# Recognition of a Providencia Sel1 repeat protein by a helical minibinder

A methionine, with two more close by along its helix, marks this site on a Sel1 repeat protein from Providencia. Its flexible, nonpolar side chain lies near a stretch rich in acidic residues. The binder is an 88-residue minibinder. All structures and effects described here are computed, by comparing predicted complexes, and none is measured.

Target sequence: MTSLFKKLQRFLGVTSPDLLPLNELMLNAKSGDAQAQYQIATLYDVGEGVEEDEAKAIEWYLKAATQGHSQAQYMMGMMCETSEHLSIESHRALEWFLKSAAQGNSDALGHLEAIGYSNKK

Starting binder, the first lead: MSEEELEELRELLRKLSDQQLFWVFRLVLKEMRRGKFDEEDKEIVRRGAVILVFSEPSPEEKEELIEDFLEAFKRFMEFVEEEEAEES

Computed backbone of the complex, before any changes:
């Protein structure tokens, strides 16, 4: 086991094998907790504790992003640019990046700059 | 992969935020899952992605994540090269 695995265990509790209690996280997400919604989305995105499902990941990212979660807004922008599940929505990527950047998210600012969005309106 | 290419990749990954690094781990993991590549290395990359979101790693811890990822990625590139050679 790598030291990174021990670090995850320590962060979530030193001796608990159920450090990611999916049921509790899901309850918080369903009750409207935007951070929990973002976290649930990432679990579906990589298949941790659940079967990988990009469509479900996008659904949860969207819920967090519509509540103003800036990292979820950045992820929605990335998903709009790249995901087959959002190909018809690709024009909306800029809207998500702008919302995230407006909150000071440096990743969204950097991405806008990298794609050539430099015009102020 | 040459040692020079690995060092260039390492330096690029060091400049990324946790969220950008999560995106990279995620993309590579999805590529690893397209075939029969080693499950332990897939798990290393998946766990690293989770740590980036849930744990806010220190710079030293982030260096460890990057090194573990690069080792798995190097083995993945070797796996891809071996499959291409067997198909020829």
């Amino acid at each position: 086991m790598t030291s990174l695995f021990k670090k995850l265990q320590r962060f979530l509790g030193v001796t608990s094998p159920d450090l990611l209690p999916l049921n509790e996280l899901m309850l918080n997400a369903k009750s409207g907790d935007a951070q929990a919604q973002y976290q649930i989305a990432t679990l579906y995105d990589v298949g941790e504790g659940v079967e990988e499902d990009e469509a479900k990941a996008i659904e949860w990212y969207l819920k967090a992003a519509t509540q103003g979660h800036s990292q979820a807004q950045y992820m929605m922008g990335m998903m709009c640019e790249t995901s087959e599940h959002l190909s018809i929505e690709s024009h909306r990527a800029l809207e998500w990046f702008l919302k995230s950047a407006a909150q000071g998210n440096s990743d969204a600012l950097g991405h806008l700059e990298a794609i050539g969005y430099s015009n102020k309106k | 992969m040459s040692e020079e290419e690995l060092e260039e990749l390492r330096e690029l990954l060091r400049k990324l935020s946790d969220q950008q690094l999560f995106w990279v781990f995620r993309l590579v993991l999805k590529e690893m899952r397209r075939g029969k590549f080693d499950e332990e290395d897939k798990e290393i990359v998946r766990r690293g992605a989770v740590i980036l979101v849930f744990s806010e790693p220190s710079p030293e811890e982030k260096e460890e994540l990057i090194e573990d990822f690069l080792e798995a990625f190097k083995r993945f590139m070797e796996f891809v090269e071996e499959e291409e050679a067997e198909e020829s």

1. The first candidate changes K to I at position 30, in binder helix 2. Once it is adopted, the binder is predicted to bind more loosely. K30 forms salt bridges with target D45, E52 and E54 and a hydrogen bond to the D45 backbone. Isoleucine makes no lasting contact, suggesting that this acidic patch favors a long, positive side chain.

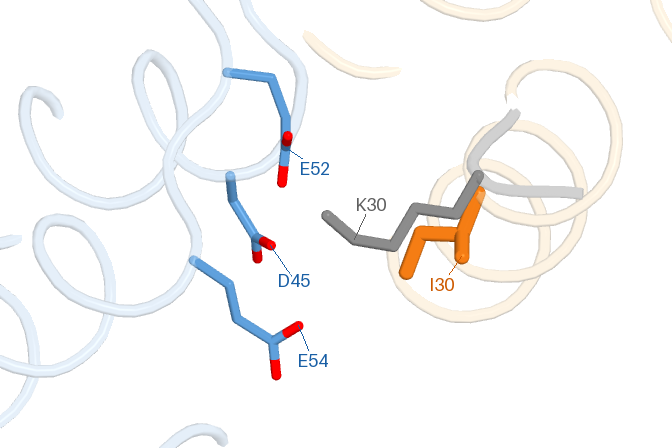
K to I at position 30 near target D45, E52 and E54, with the old side chain gray, the new one orange and target residues blue. Here and below, any dashes link polar atoms that lie close in one sampled model; some don't hold up in repeat predictions, and the text doesn't count them.

2. After W to P at position 23, also in helix 2, the modelled interface is much less stable. The indole covers target M75, M78, M79 and T82; proline reaches only Y74 and M75, and the binder shifts. Lost nonpolar surface and proline's disruption of the helix probably both contribute.

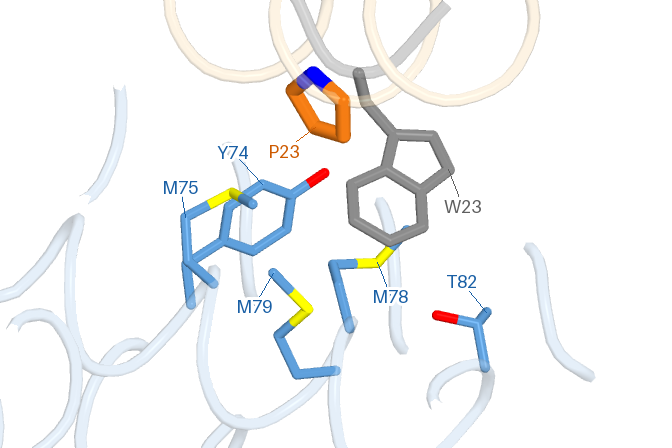
W to P at position 23, with target Y74, M75, M78, M79 and T82.

3. This candidate combines D to L at position 41, F to H at 54 and S to Y at 55. According to the prediction, it holds the target better. Ending helix 3, H54 trades some of phenylalanine's nonpolar contacts for hydrogen bonds to target Q39 and T42. Y55, in the following loop, rests against target F11, while position 41 stays unengaged. The credit cannot be divided, and all three enter the current lead.

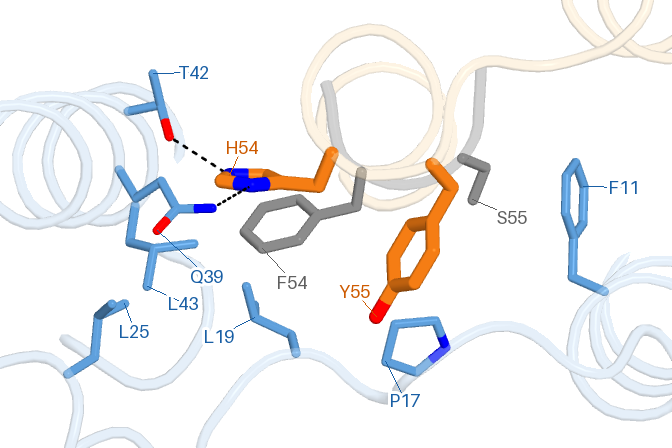
F to H at position 54 and S to Y at 55, with target residues including F11, L19, Q39 and T42.

4. Next come E to K at position 8, Q to D at 19 and D to S at 38. Together they are predicted to destabilize the complex. Only position 19, in helix 2, engages the target. Aspartate keeps glutamine's hydrogen bond to target Y38 and adds one to Q71, but leaves Y74 and sits near D107, which may repel it.

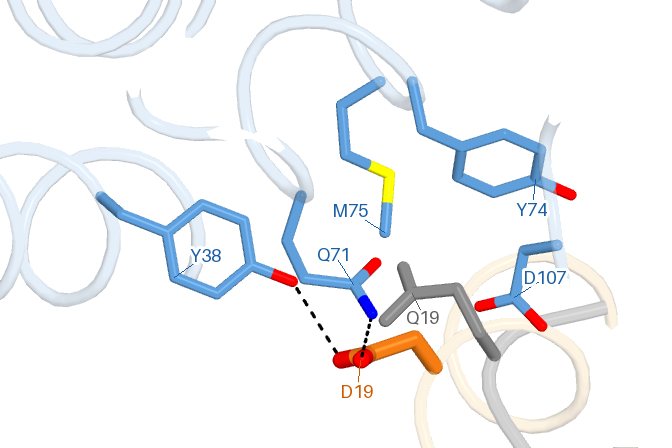
Q to D at position 19, with target Y38, Q71, Y74 and D107.

5. Once Q to A at position 19, F to R at 22 and R to I at 33 are adopted, predicted binding is far looser. No reliable placement emerges. In the current lead, F22 lies against target T42, D45, V46 and M75, and R33 hydrogen-bonds to the V46 backbone. Burying a charge at 22 may be costly, but any of these helix 2 substitutions could be responsible.

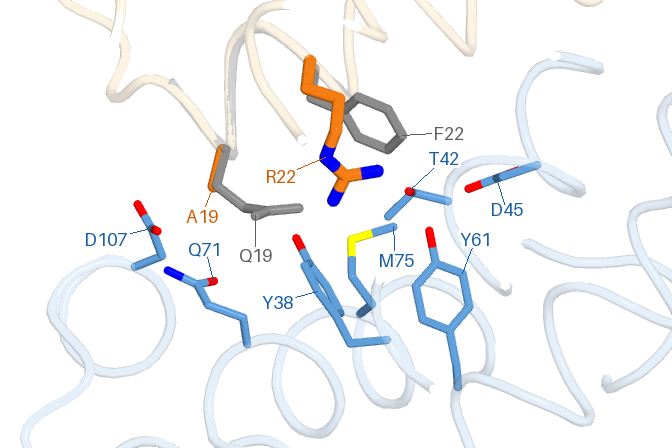
F to R at position 22 and Q to A at 19, laid onto the earlier pose, with target residues including Y38, T42 and M75.

6. With R to K at position 46, in helix 3, the interface is predicted to be more stable. Lysine preserves the packing against target V46 and E48 and the salt bridge to E48, and adds a hydrogen bond to the G47 backbone. Its smaller charged tip may fit this loop better. K46 joins the current lead.

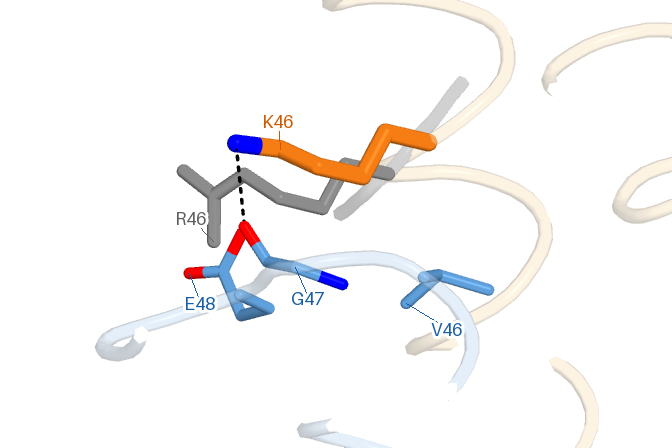
R to K at position 46, with target V46, G47 and E48.

7. According to the prediction, Q to D at position 19 alone makes the binder worse at holding the target. The bond to target Y38 survives, but contact with Y74 and M75 is lost and the carboxylate again approaches D107. This substitution could therefore account for the result of candidate 4.

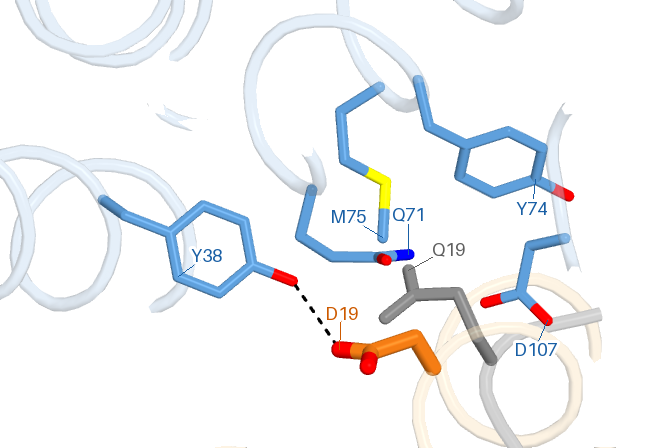
Q to D at position 19, with target Y38, Q71, Y74, M75 and D107.

8. Three substitutions fall in helix 3: E to D at position 43, I to M at 44 and V to L at 53. The computed outcome is a strongly destabilized complex, with no dependable binding geometry. In the current lead, E43 lies near target E48, I44 grazes L4 and V53 fits against T42. Leucine might crowd that last contact, although its effect is not isolated.

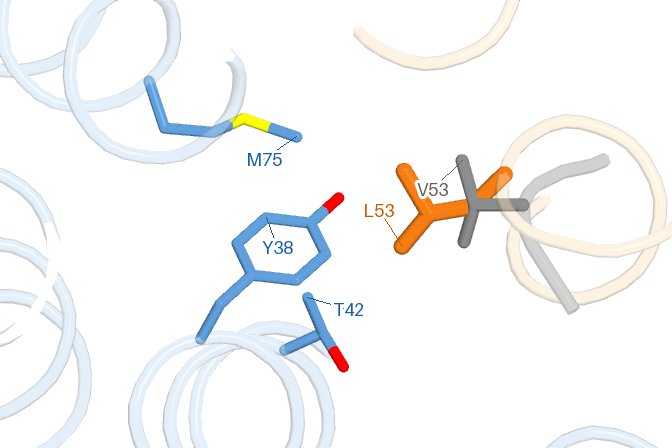
V to L at position 53, with target Y38, T42 and M75.

9. Once K to Y at position 46 is adopted, the binder is expected to bind far more loosely, and its position becomes uncertain. Tyrosine cannot reproduce lysine's salt bridge to target E48, and its rigid ring may fit poorly beside V46 and G47.

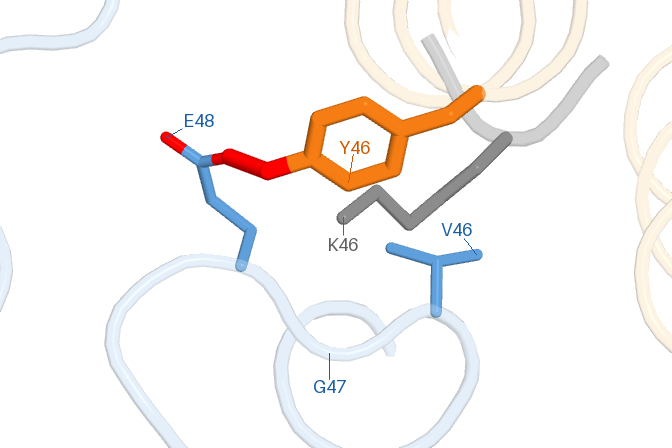
K to Y at position 46, with target V46, G47 and E48.

10. After Q to D at position 19, W to P at 23 and E to K at 39, the modelled interface is much less stable. P23 meets only target Y74, abandoning the methionines, and D19 loses Y38. Binder R26 and K30 also lose their salt bridges to target E54. Position 39 makes no steady contact, and the other two substitutions are each unfavorable alone.

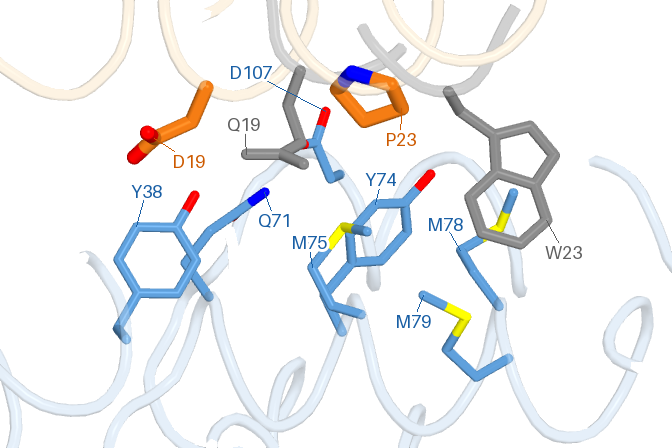
Q to D at position 19 and W to P at 23, with target residues including Y38, Y74, M75 and M79.

11. According to the prediction, L to I at position 65, in helix 4, leaves the binder about as good at holding the target. Isoleucine reaches target F11 where leucine has no persistent contact, but the addition brings no clear benefit and is not kept.

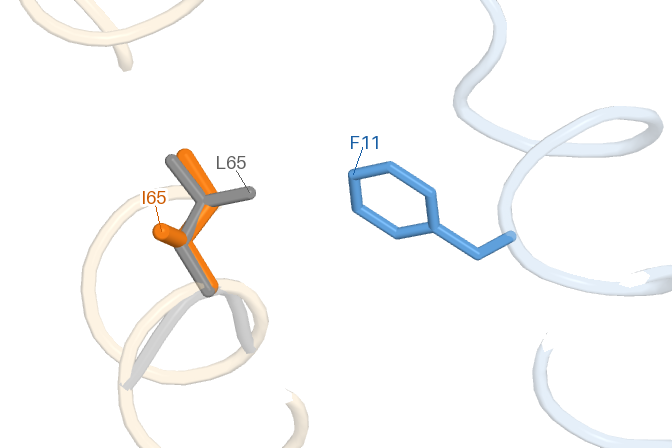
L to I at position 65, with target F11 and the old binder laid onto the new pose.

12. This candidate has W to R at position 23, E to L at 43 and Y to G at 55. The predicted outcome is a greatly destabilized complex. R23 gains a salt bridge to target D107 and a hydrogen bond to Q71, but leaves M78, M79 and T82. L43 and G55 only brush the target. Polar gains seem unable to replace tryptophan's packing, though the substitutions are not separated.

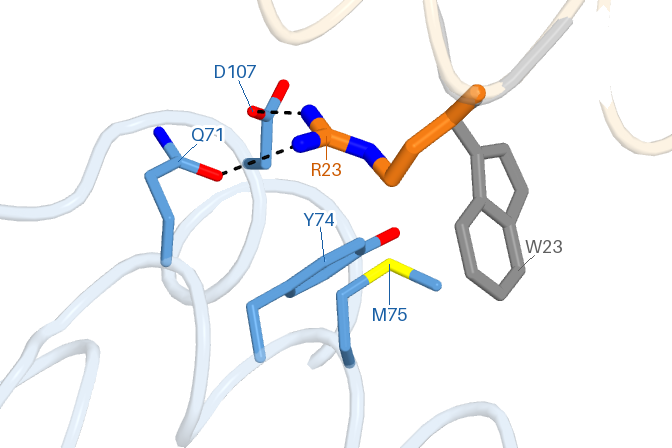
W to R at position 23, with target Q71, Y74, M75 and D107 and the old binder laid onto the new pose.

13. Once D to S at position 38 is adopted, the binder is predicted to bind much as before. Neither side chain at this loop position engages the target, which further implicates D19 in candidate 4. The current lead keeps D38.

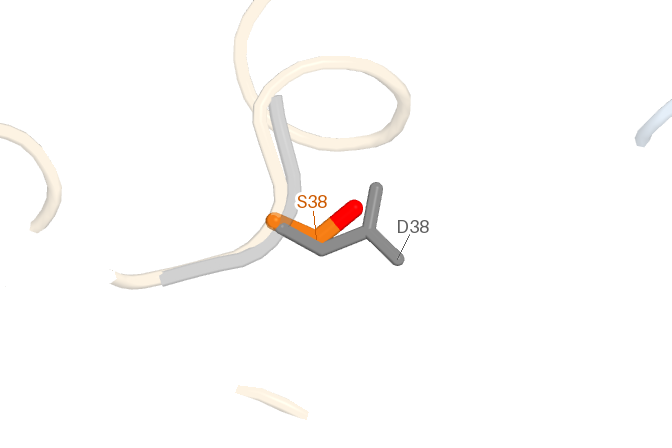
D to S at position 38, with the old binder laid onto the new pose and no target residue close enough to draw.

14. After L to E at position 27, P to Q at 59 and F to K at 73, the computed interface is more stable. None of these positions, in helices 2 and 4, holds a contact before or after, and binder K30 even loses its bonds to target D45. The contacts do not explain the gain. All three pass into the current lead.

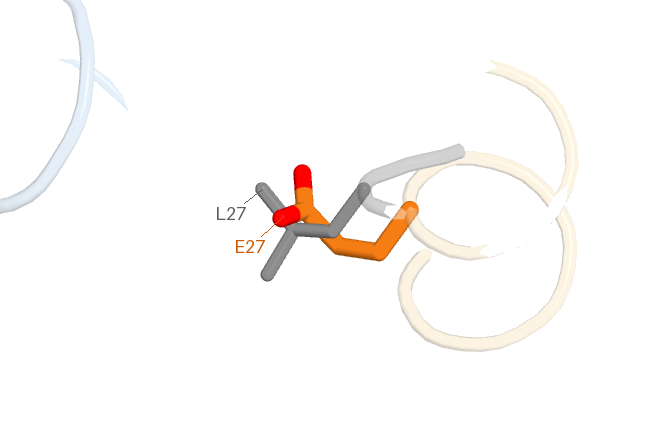
L to E at position 27, with no target residue close enough to draw.

15. According to the prediction, Q to L at position 19, L to M at 29 and I to L at 51 together weaken the binder's hold. L19 cannot hydrogen-bond to target Y38 and exchanges M75 for Q71. M29 keeps contact with V46, while L51, in helix 3, loses L12. Binder K30 also switches from target E54 to D45, so several causes are possible.

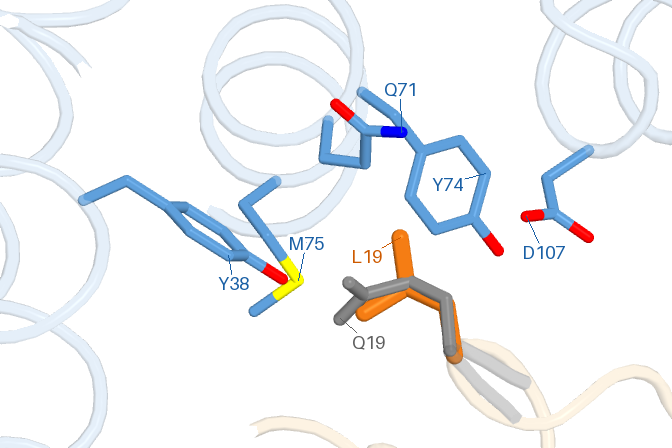
Q to L at position 19, with target Y38, Q71, Y74 and M75.

16. This candidate changes E to M at position 40, A to G at 49 and E to Q at 61. It is predicted to destabilize the complex. M40 loses a hydrogen bond to target T2, G49 a faint contact with V46, and Q61, in helix 4, the packing against F11. These losses may add up, and glycine may also loosen helix 3.

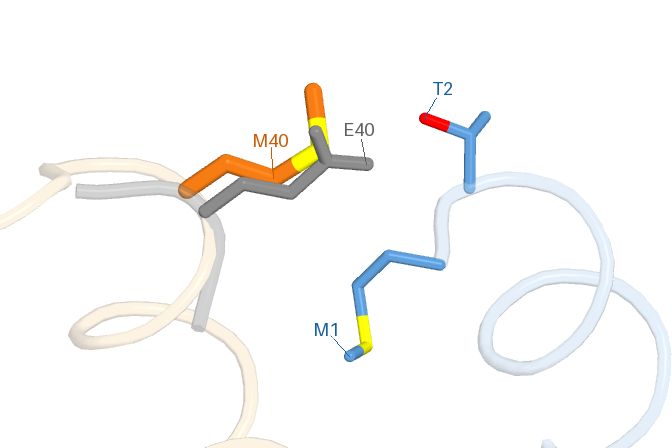
E to M at position 40, with target M1 and T2.

17. Once E to D at position 40, I to F at 51 and Y to E at 55 are adopted, predicted binding is about unchanged. D40 loses target T2, E55 loses L19, and F51 meets F11 in place of L12. Binder K46 also loses its packing and its salt bridge to target E48. The new aromatic contact may compensate, or these contacts may be dispensable. The current lead stands.

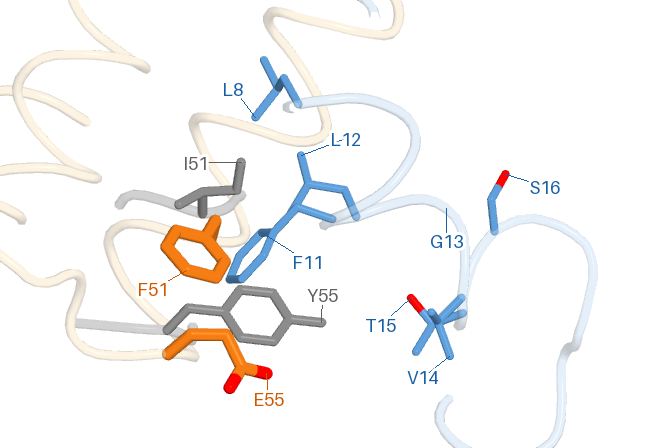
Y to E at position 55 and I to F at 51, with target residues including L8, F11 and L12.

18. After Q to R at position 19, R to Q at 26 and D to E at 68, the interface is predicted to be far less stable. The binder finds no convincing placement. In the current lead, R26 lies against target M79 and forms salt bridges with D45 and E54, which glutamine cannot do. Arginine may also crowd position 19, and D68 borders target L4, so the cause remains unresolved.

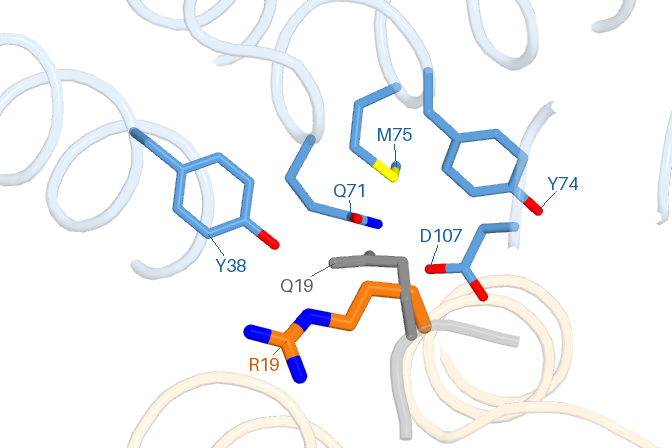
Q to R at position 19, with target Y38, Q71, Y74, M75 and D107.

The best design is candidate 14, which carries E27, L41, K46, H54, Y55, Q59 and K73. It is predicted to bind far better than the starting binder, with a confidently modelled interface.

Final binder: MSEEELEELRELLRKLSDQQLFWVFREVLKEMRRGKFDEELKEIVKRGAVILVHYEPSQEEKEELIEDFLEAKKRFMEFVEEEEAEES

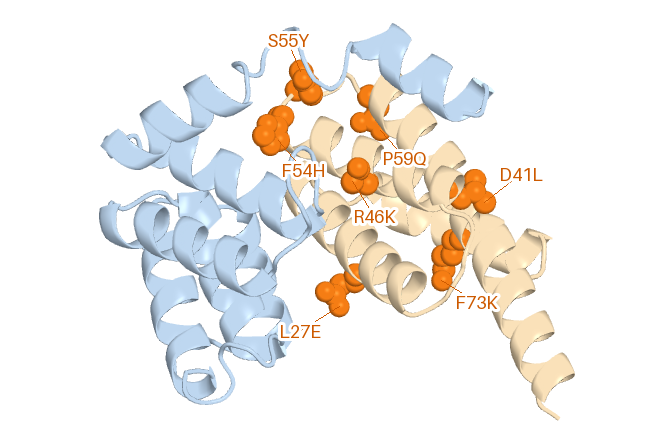
The final complex, with the target pale blue, the binder pale orange and side chains that differ from the start as orange spheres.

The predictions favor a binder whose helix 2 lays a large nonpolar ring, W23, across the target's methionines, with neutral Q19 bonding to target Y38. They favor positive side chains facing the acidic residues: K30 toward target E54, and lysine over arginine at 46, beside target E48. Binder F22, R26, V53 and H54 also carry the modelled interface, although they are tested only in combinations. Contacts with the target's N-terminal region vary between models and offer less guidance. The substitutions to avoid are proline at 23, aspartate at 19, isoleucine at 30 and tyrosine at 46.